# Substitutions in a minibinder against a YkgJ family cysteine cluster protein

The target was a YkgJ family cysteine cluster protein from Desulfuromonadia.

Target sequence: MHHHRQQLWQQIVTEVQEHYQNLGQDEKDWLSPKLSAIADLQGRLNDLFVTADGEHHCRACAGGCCHAGHNHMTLVNLLHYVARQQPLPAPDFRQSCPFLGAQGCLLPPSRRPYNCISFNCDIIESCWSDADLKQFYRIESELRRHYLTLARRYAGAAMTGLLLQYARLQGRSFFYLLPATKPKDLCHDDLEF

Starting binder sequence: NDDEKKLRIEFLIQALKQYKKQLKRFENEDDDDDAGEDKKKFVEFIEEMVQELEKELEEAKSS

Folding the sequences together gives this model.
Amino acid sequence: MHHHRQQLWQQIVTEVQEHYQNLGQDEKDWLSPKLSAIADLQGRLNDLFVTADGEHHCRACAGGCCHAGHNHMTLVNLLHYVARQQPLPAPDFRQSCPFLGAQGCLLPPSRRPYNCISFNCDIIESCWSDADLKQFYRIESELRRHYLTLARRYAGAAMTGLLLQYARLQGRSFFYLLPATKPKDLCHDDLEF
Amino acid sequence: NDDEKKLRIEFLIQALKQYKKQLKRFENEDDDDDAGEDKKKFVEFIEEMVQELEKELEEAKSS
């Protein structure tokens, strides 16, 4: 139901703001460059999307590929607004994506969900040279690793959408620290490989 | 109406294709360098999205 999603979303935003404010400065200092790297990589993916005239193609389809967009916004994406104390665009859960405006997506490329910024239809990919296509997926692979780094650290930062994650937290902080990865794999990775 | 139905079906097909590409990319990264619970959870999420979209596609074709 649209009203249920709207109310739940408002509650999630409020709680993320509160949980973020309660983070120690050391944790905020660790998090900030991770968010900046994600925003930069997403801008670089968008630059390639623009070379395929992607905004024109997406306007022509009127956001039809924005299906199930209510499940795409993650903690990472919301943090671009919360950490900068900037207002999030008001969502409309009656639409296929709550952040679809009359002129296209209300979210700038640097703040879009991973599933959105990494998505290209066949029209877009057919416009790229082999070199551009390889470059897109090289950058996409690096972006994916940054999202997974945050997903491994915080219970609320999984790459699934916040509406789905909220129930899994059971009242815990979105920033509840998850257990570390297996030590023997880390000992391998501590060498210069 | 019929134009909207056709357009929605085409976009569901494209969304499915792209999510299946993402699954394949994560499966090809099965080297365990970054493997773990978080990668597995994301793959499960993408699989759930594929199933939901397949259901919606069948419903759209049947309506």
């Amino acid at each position: 139901m649209h009203h249920h999603r709207q109310q739940l979303w408002q509650q999630i935003v409020t709680e993320v703001q509160e949980h973020y404010q309660n983070l120690g400065q050391d944790e905020k200092d660790w998090l900030s460059p991770k968010l900046s790297a994600i925003a930069d990589l997403q801008g670089r993916l968008n630059d390639l999307f623009v070379t395929a005239d992607g905004e024109h193609h997406c306007r022509a389809c009127a956001g039809g590929c924005c299906h199930a967009g209510h499940n795409h916004m993650t903690l990472v994406n919301l943090l671009h607004y919360v950490a900068r104390q900037q207002p999030l665009p008001a969502p409309d859960f009656r639409q296929s994506c709550p952040f679809l405006g009359a002129q296209g997506c209300l979210l700038p490329p640097s703040r879009r969900p991973y599933n959105c910024i990494s998505f290209n239809c066949d029209i877009i990919e057919s416009c790229w040279s082999d070199a551009d296509l390889k470059q897109f997926y090289r950058i996409e692979s690096e972006l994916r690793r940054h999202y997974l780094t945050l997903a491994r650290r915080y219970a609320g930062a999984a790459m699934t959408g916040l509406l789905l994650q909220y129930a899994r937290l059971q009242g815990r902080s979105f920033f509840y620290l998850l257990p570390a990865t297996k030590p023997k794999d880390l000992c391998h990775d501590d060498l210069e490989f | 109406n019929d134009d909207e139905k056709k357009l929605r079906i085409e976009f569901l097909i494209q969304a499915l294709k792209q999510y299946k590409k993402q699954l394949k990319r994560f499966e090809n990264e099965d080297d365990d360098d970054d493997a773990g619970e978080d990668k597995k959870k994301f793959v499960e999420f993408i699989e759930e999205m594929v199933q939901e979209l397949e259901k919606e596609l069948e419903e759209a074709k049947s309506s």

All structures were modeled, and every effect on binding is a prediction rather than a measurement.

## 1. Mutant A15Q/E48D/E52L

The A15Q/E48D/E52L mutant's predicted affinity rose far above that of the starting design. On binder helix 1, A15 had only grazed target F119, whereas Q15 hydrogen-bonded to the backbone of target C65 and H67. On helix 2, the shorter D48 made contacts that E48 had lacked, including a hydrogen bond to target T160 and a salt bridge to R168. L52 rested against target N71, which E52 had scarcely reached. Any of these could have contributed. The mutant became the reference, the best design so far and the basis for subsequent substitutions.

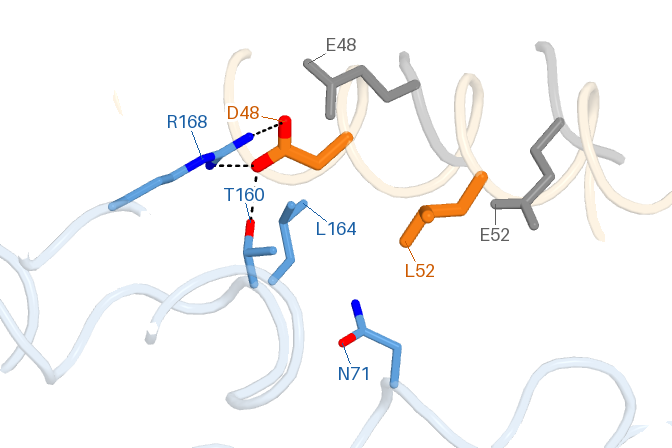
E48D and E52L near target N71, T160, L164 and R168, with old side chains gray, new ones orange and target residues blue. Only one of the repeated predictions is pictured each time, with dashes for its possible hydrogen bonds; some don't hold up in repeat predictions, and the text doesn't count them.

## 2. Mutant Q15W/K17H/D48W

The sequence containing Q15W, K17H and D48W was predicted to bind more loosely than the reference. Both tryptophans found target surface, W15 at C65, A68, N115 and F119, and W48 at T160, L164 and R168. However, the salt bridges from binder K17 to target D122 and from binder D48 to target R168 disappeared. The added bulk apparently did not compensate, and the reference was retained.

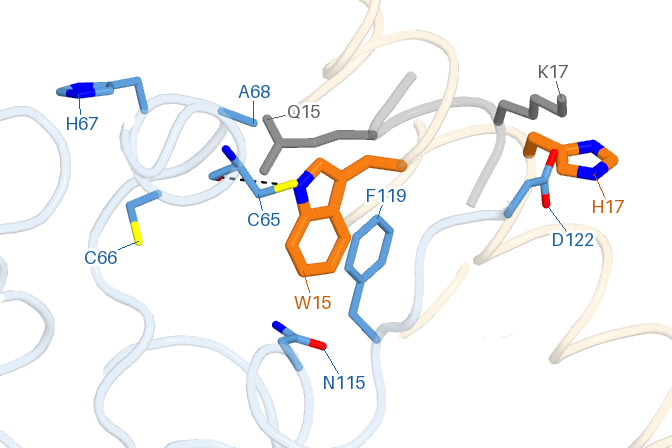
Q15W and K17H near target C65, H67, F119 and D122.

## 3. Mutant E10K/Q22R/K41L

Per the model, E10K, Q22R and K41L together probably raised affinity. On helix 1, R22 exchanged the glutamine's hydrogen bonds to target Y114 and E140 for bonds to the side chain and backbone of S118. On helix 2, L41 kept the lysine's contacts with target A151 and R152 while removing a positive charge beside that arginine, a plausible benefit. Binder position 10 had no lasting target contact in either form. All three substitutions entered the reference, their separate effects unresolved.

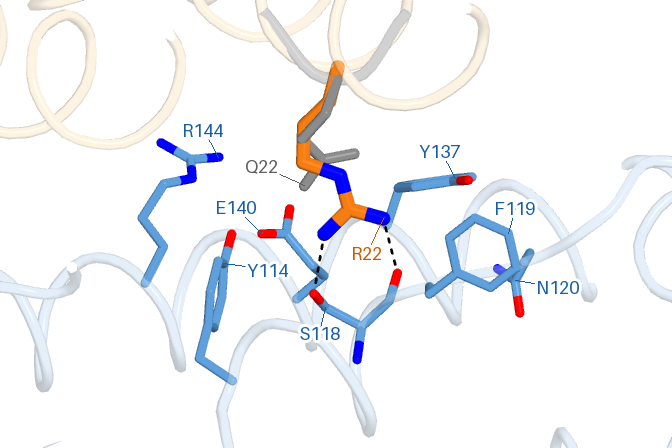
Q22R near target Y114, S118, F119 and E140.

## 4. Mutant Q18K/F45M/M49S

Introduced into the reference, Q18K, F45M and M49S loosened predicted binding. K18, on helix 1, gained a salt bridge to target D122. On helix 2, however, M45 lost the phenylalanine's contact with target N115, and the small S49 only brushed that residue, against which M49 had rested. Thinner packing there may have outweighed the new charge pair. The mutant was discarded.

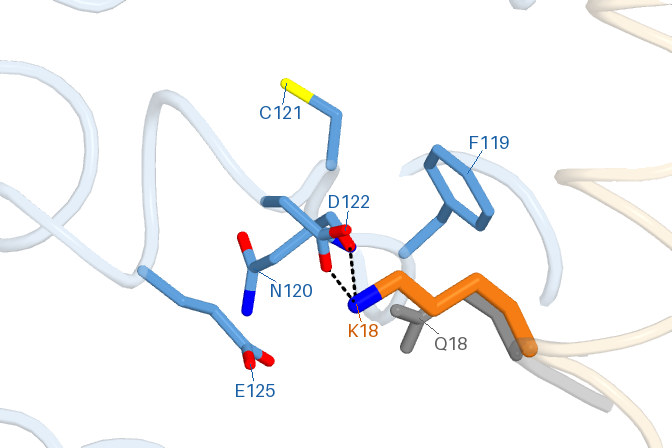
Q18K near target F119, N120, C121 and D122.

## 5. Mutant D31L

The D31L mutant's computed affinity stayed about level with the reference. Neither aspartate nor leucine at this binder loop position engaged the target consistently, so the added hydrophobic surface presumably had no partner. D31 was kept.

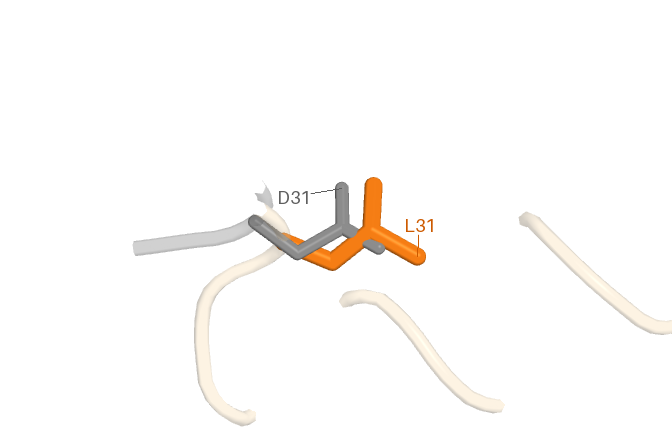
D31L, with no target residue close enough to be drawn.

## 6. Mutant D33N/F45E/M49V

The sequence containing D33N, F45E and M49V bound far more loosely in the model. Binder F45 had lain against target Y114, N115 and M159; E45 left the first two for A158 and the M159 backbone. V49 scarcely reached target N115, and loop position 33 remained out of contact. The binder shifted, and its R8 and L12 lost target H67. A charge in place of the aromatic ring was a likely cause, though not isolated here. The reference stood.

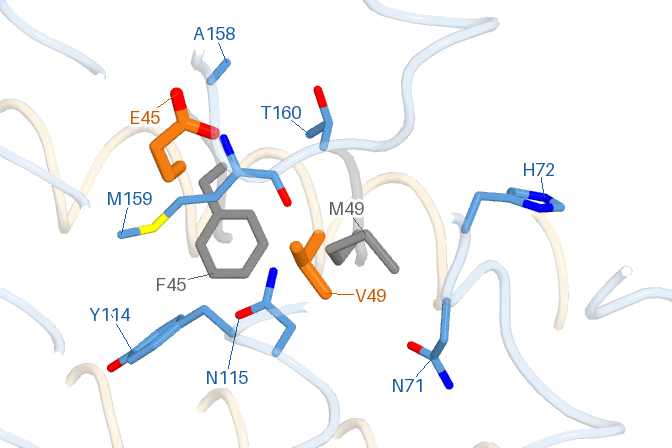
F45E and M49V near target Y114, N115, A158 and M159.

## 7. Mutant L52I

According to the model, L52I probably left affinity essentially unchanged. Isoleucine on helix 2 met target N71 as leucine had, suggesting that this site tolerated either branching pattern. L52 was retained.

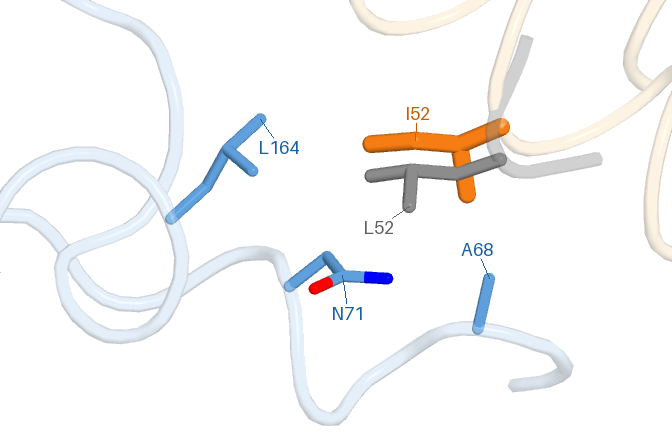
L52I near target A68, N71 and L164.

## 8. Mutant R22W/D33T/D38E

Engineered into the reference, R22W, D33T and D38E greatly loosened predicted binding. W22 spread over target S118, F119, Y137 and E140 but lacked the arginine's hydrogen bonds to S118. On helix 2, the longer E38 paired with target R145 instead of R152, while loop residue T33 stayed clear of the target. Either disturbed polar interaction might explain the decline. None of the substitutions was kept.

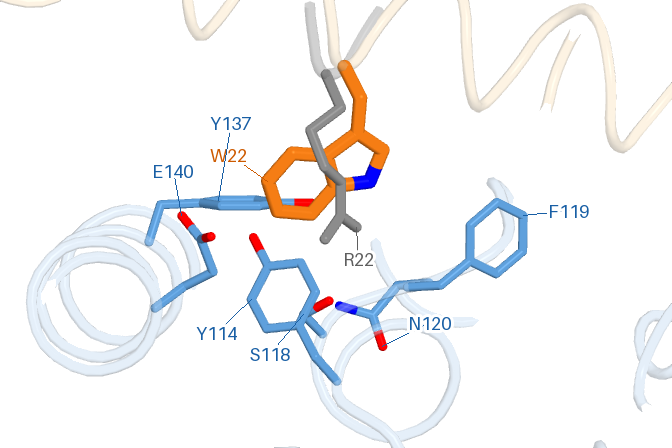
R22W near target S118, F119, Y137 and E140.

## 9. Mutant Q15I

The Q15I mutant's predicted affinity remained close to that of the reference. Isoleucine preserved contact with target C65 and F119 but could not reproduce the glutamine's hydrogen bond to the C65 backbone. That bond therefore seemed dispensable when a nonpolar side chain filled the space. Q15 stayed in place.

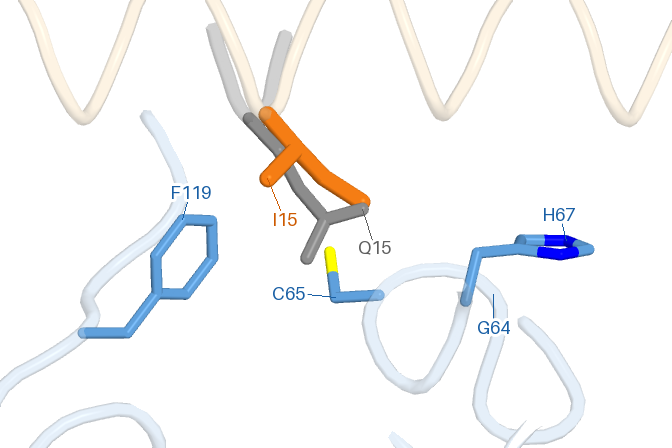
Q15I near target G64, C65, H67 and F119.

## 10. Mutant Q15E/D38F/F45H

The sequence containing Q15E, D38F and F45H was computed to bind more loosely. E15 lost the hydrogen bond to target C65 and made only glancing contacts. F38 covered target R145, L148, T149 and R152 but gave up the R152 salt bridge, which binder E37 took over. H45 hydrogen-bonded to target N115 but lost Y114. Each substitution sacrificed an interaction, so none could be singled out, and the reference was unchanged.

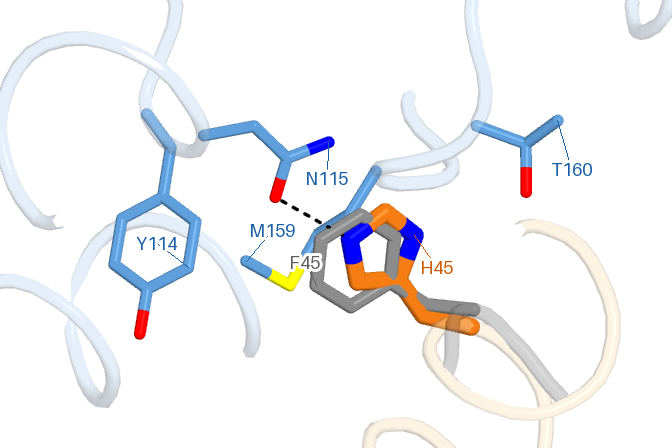
F45H near target Y114, N115, M159 and T160.

## 11. Mutant F11M/D48F/L53Q

Per the model, F11M, D48F and L53Q probably lowered affinity. On helix 1, M11 touched target G64 and H67 instead of C61 and G64. F48 lay against target T160 and L164 without the aspartate's hydrogen bond or R168 salt bridge, while binder position 53 remained marginal. As with D48W, replacing the acid accompanied a decline, although neither mutant isolated it. The substitutions were dropped.

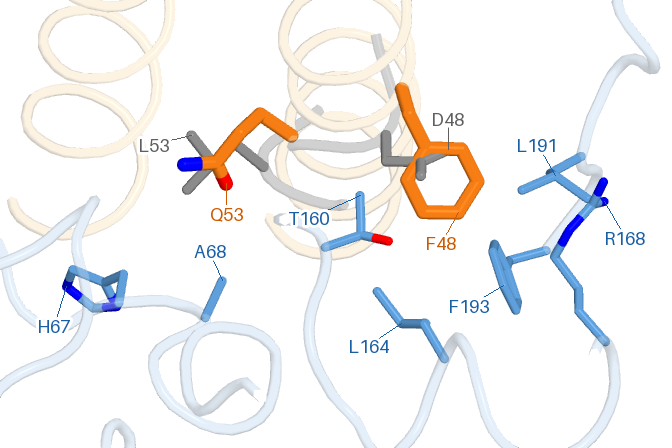
D48F and L53Q near target H67, A68, T160, L164 and R168.

## 12. Mutant Y19T/K21Y/D38W

Built into the reference, Y19T, K21Y and D38W sharply loosened modeled binding. Both helix 1 positions disengaged, removing the hydrogen bond from binder Y19 to target N115 and the salt bridge from binder K21 to target E125. W38 covered the same target patch as F38 had, again without a salt bridge to R152. The combined polar losses plausibly outweighed the larger contact surface, and the reference was retained.

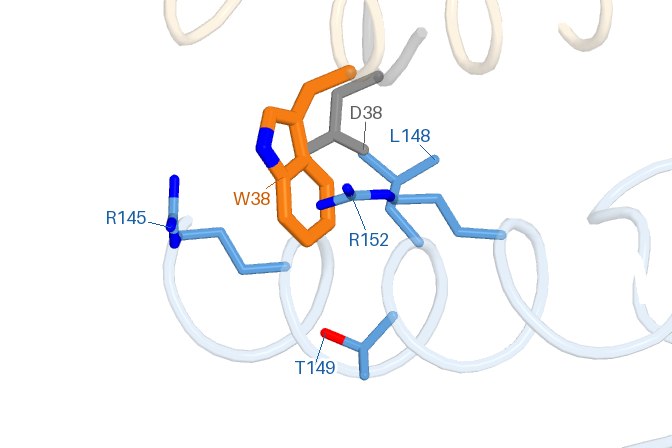
D38W near target R145, L148, T149 and R152.

## 13. Mutant F45Q

The F45Q mutant's predicted affinity sank far below that of the reference. Like E45, Q45 abandoned target Y114 and N115 for A158 and the M159 backbone. Binder R8 and L12 again lost target H67, and binder Y19 lost its bond to target N115. Because this single neutral substitution produced so similar a result, loss of the ring appeared sufficient, without any added charge. F45 was kept.

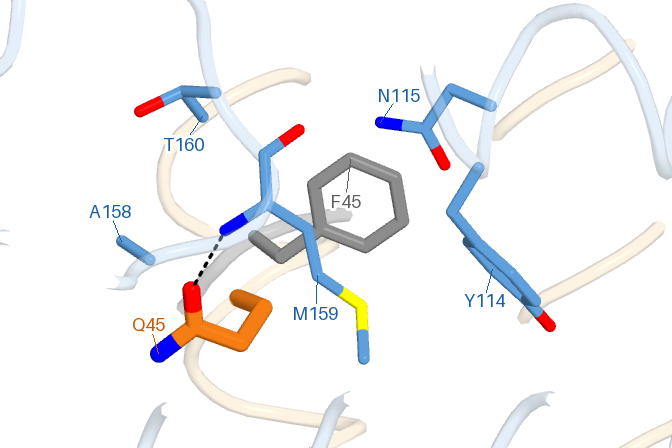
F45Q near target Y114, N115, A158 and M159.

## 14. Mutant Q18I

The sequence containing Q18I was predicted to bind more tightly. Q18 had touched target F119 and hydrogen-bonded to D122 and the N120 backbone. I18 gave up both bonds and nestled against target F119 and C121, while neighboring binder Y19 also gained contact with F119. Nonpolar packing seemed to suit this patch better than hydrogen bonds for which water could compete. The mutant became the reference.

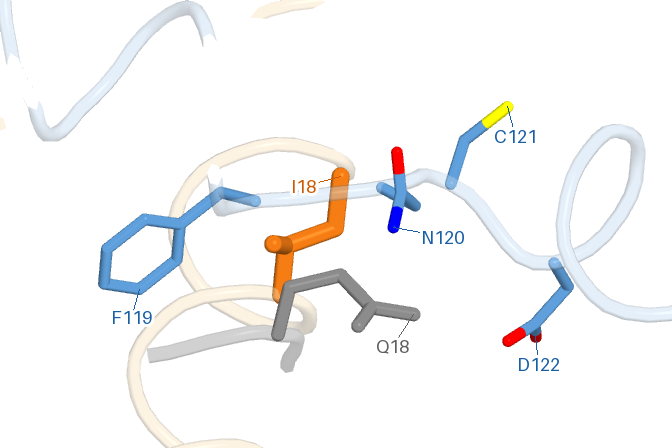
Q18I near target F119, N120, C121 and D122.

## 15. Mutant F45Y

In the model, F45Y probably lowered affinity. Tyrosine retained target Y114 and M159 and hydrogen-bonded to N115, but lost the contact that F45 made with target F119 in this reference. Binder I46 also lost target F119, and binder I18 lost target C121. The hydroxyl may have disturbed a closely fitted nonpolar cluster. The substitution was not adopted.

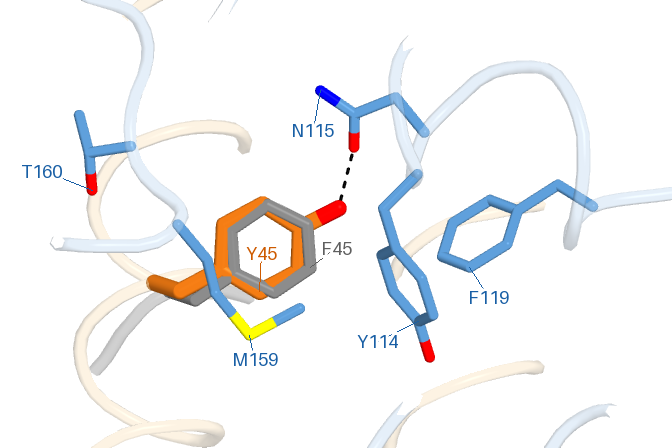
F45Y near target Y114, N115, F119 and M159.

## Final design and target preferences

The best design carried E10K, A15Q, Q18I, Q22R, K41L, E48D and E52L. Its interface was modeled with confidence, and its predicted binding far exceeded that of the starting design.

Final binder sequence: NDDEKKLRIKFLIQQLKIYKKRLKRFENEDDDDDAGEDKKLFVEFIEDMVQLLEKELEEAKSS

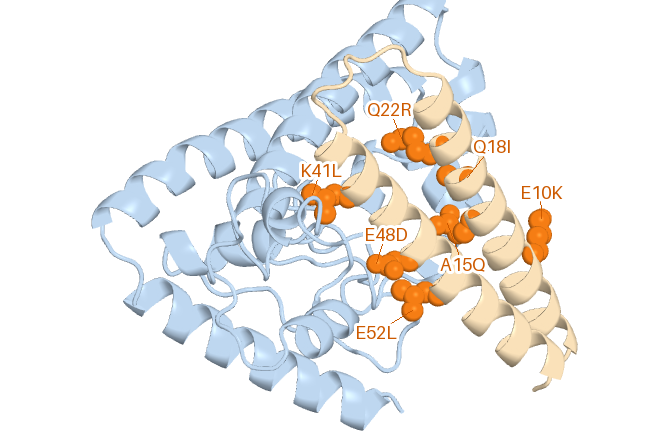
The final complex, with the target pale blue, the binder pale orange and side chains that differ from the start shown as orange spheres.

The predictions favored a nonpolar center, with binder F45 against target Y114, N115, F119 and M159, and binder I18 against target F119 and C121. Single substitutions supported both choices, and every replacement of F45, alone or in combination, accompanied weaker predicted binding. Binder position 15 accepted glutamine or isoleucine beside target C65, and position 52 accepted leucine or isoleucine beside target N71.

Evidence for the surrounding positions came from combined substitutions and was less certain. It favored hydrophobic binder residues F11 near target C61 and L41 near target A151, with binder Y19 hydrogen-bonded to target N115. It also favored complementary charges: binder K21 and R22 facing target E125 and E140, and binder D38 and D48 facing target R152 and R168.

The predictions argued against polar groups at binder position 45, smaller residues at 49, and exchanging salt bridges or hydrogen bonds for aromatic bulk. Added hydrophobicity at loop position 31 offered no predicted benefit.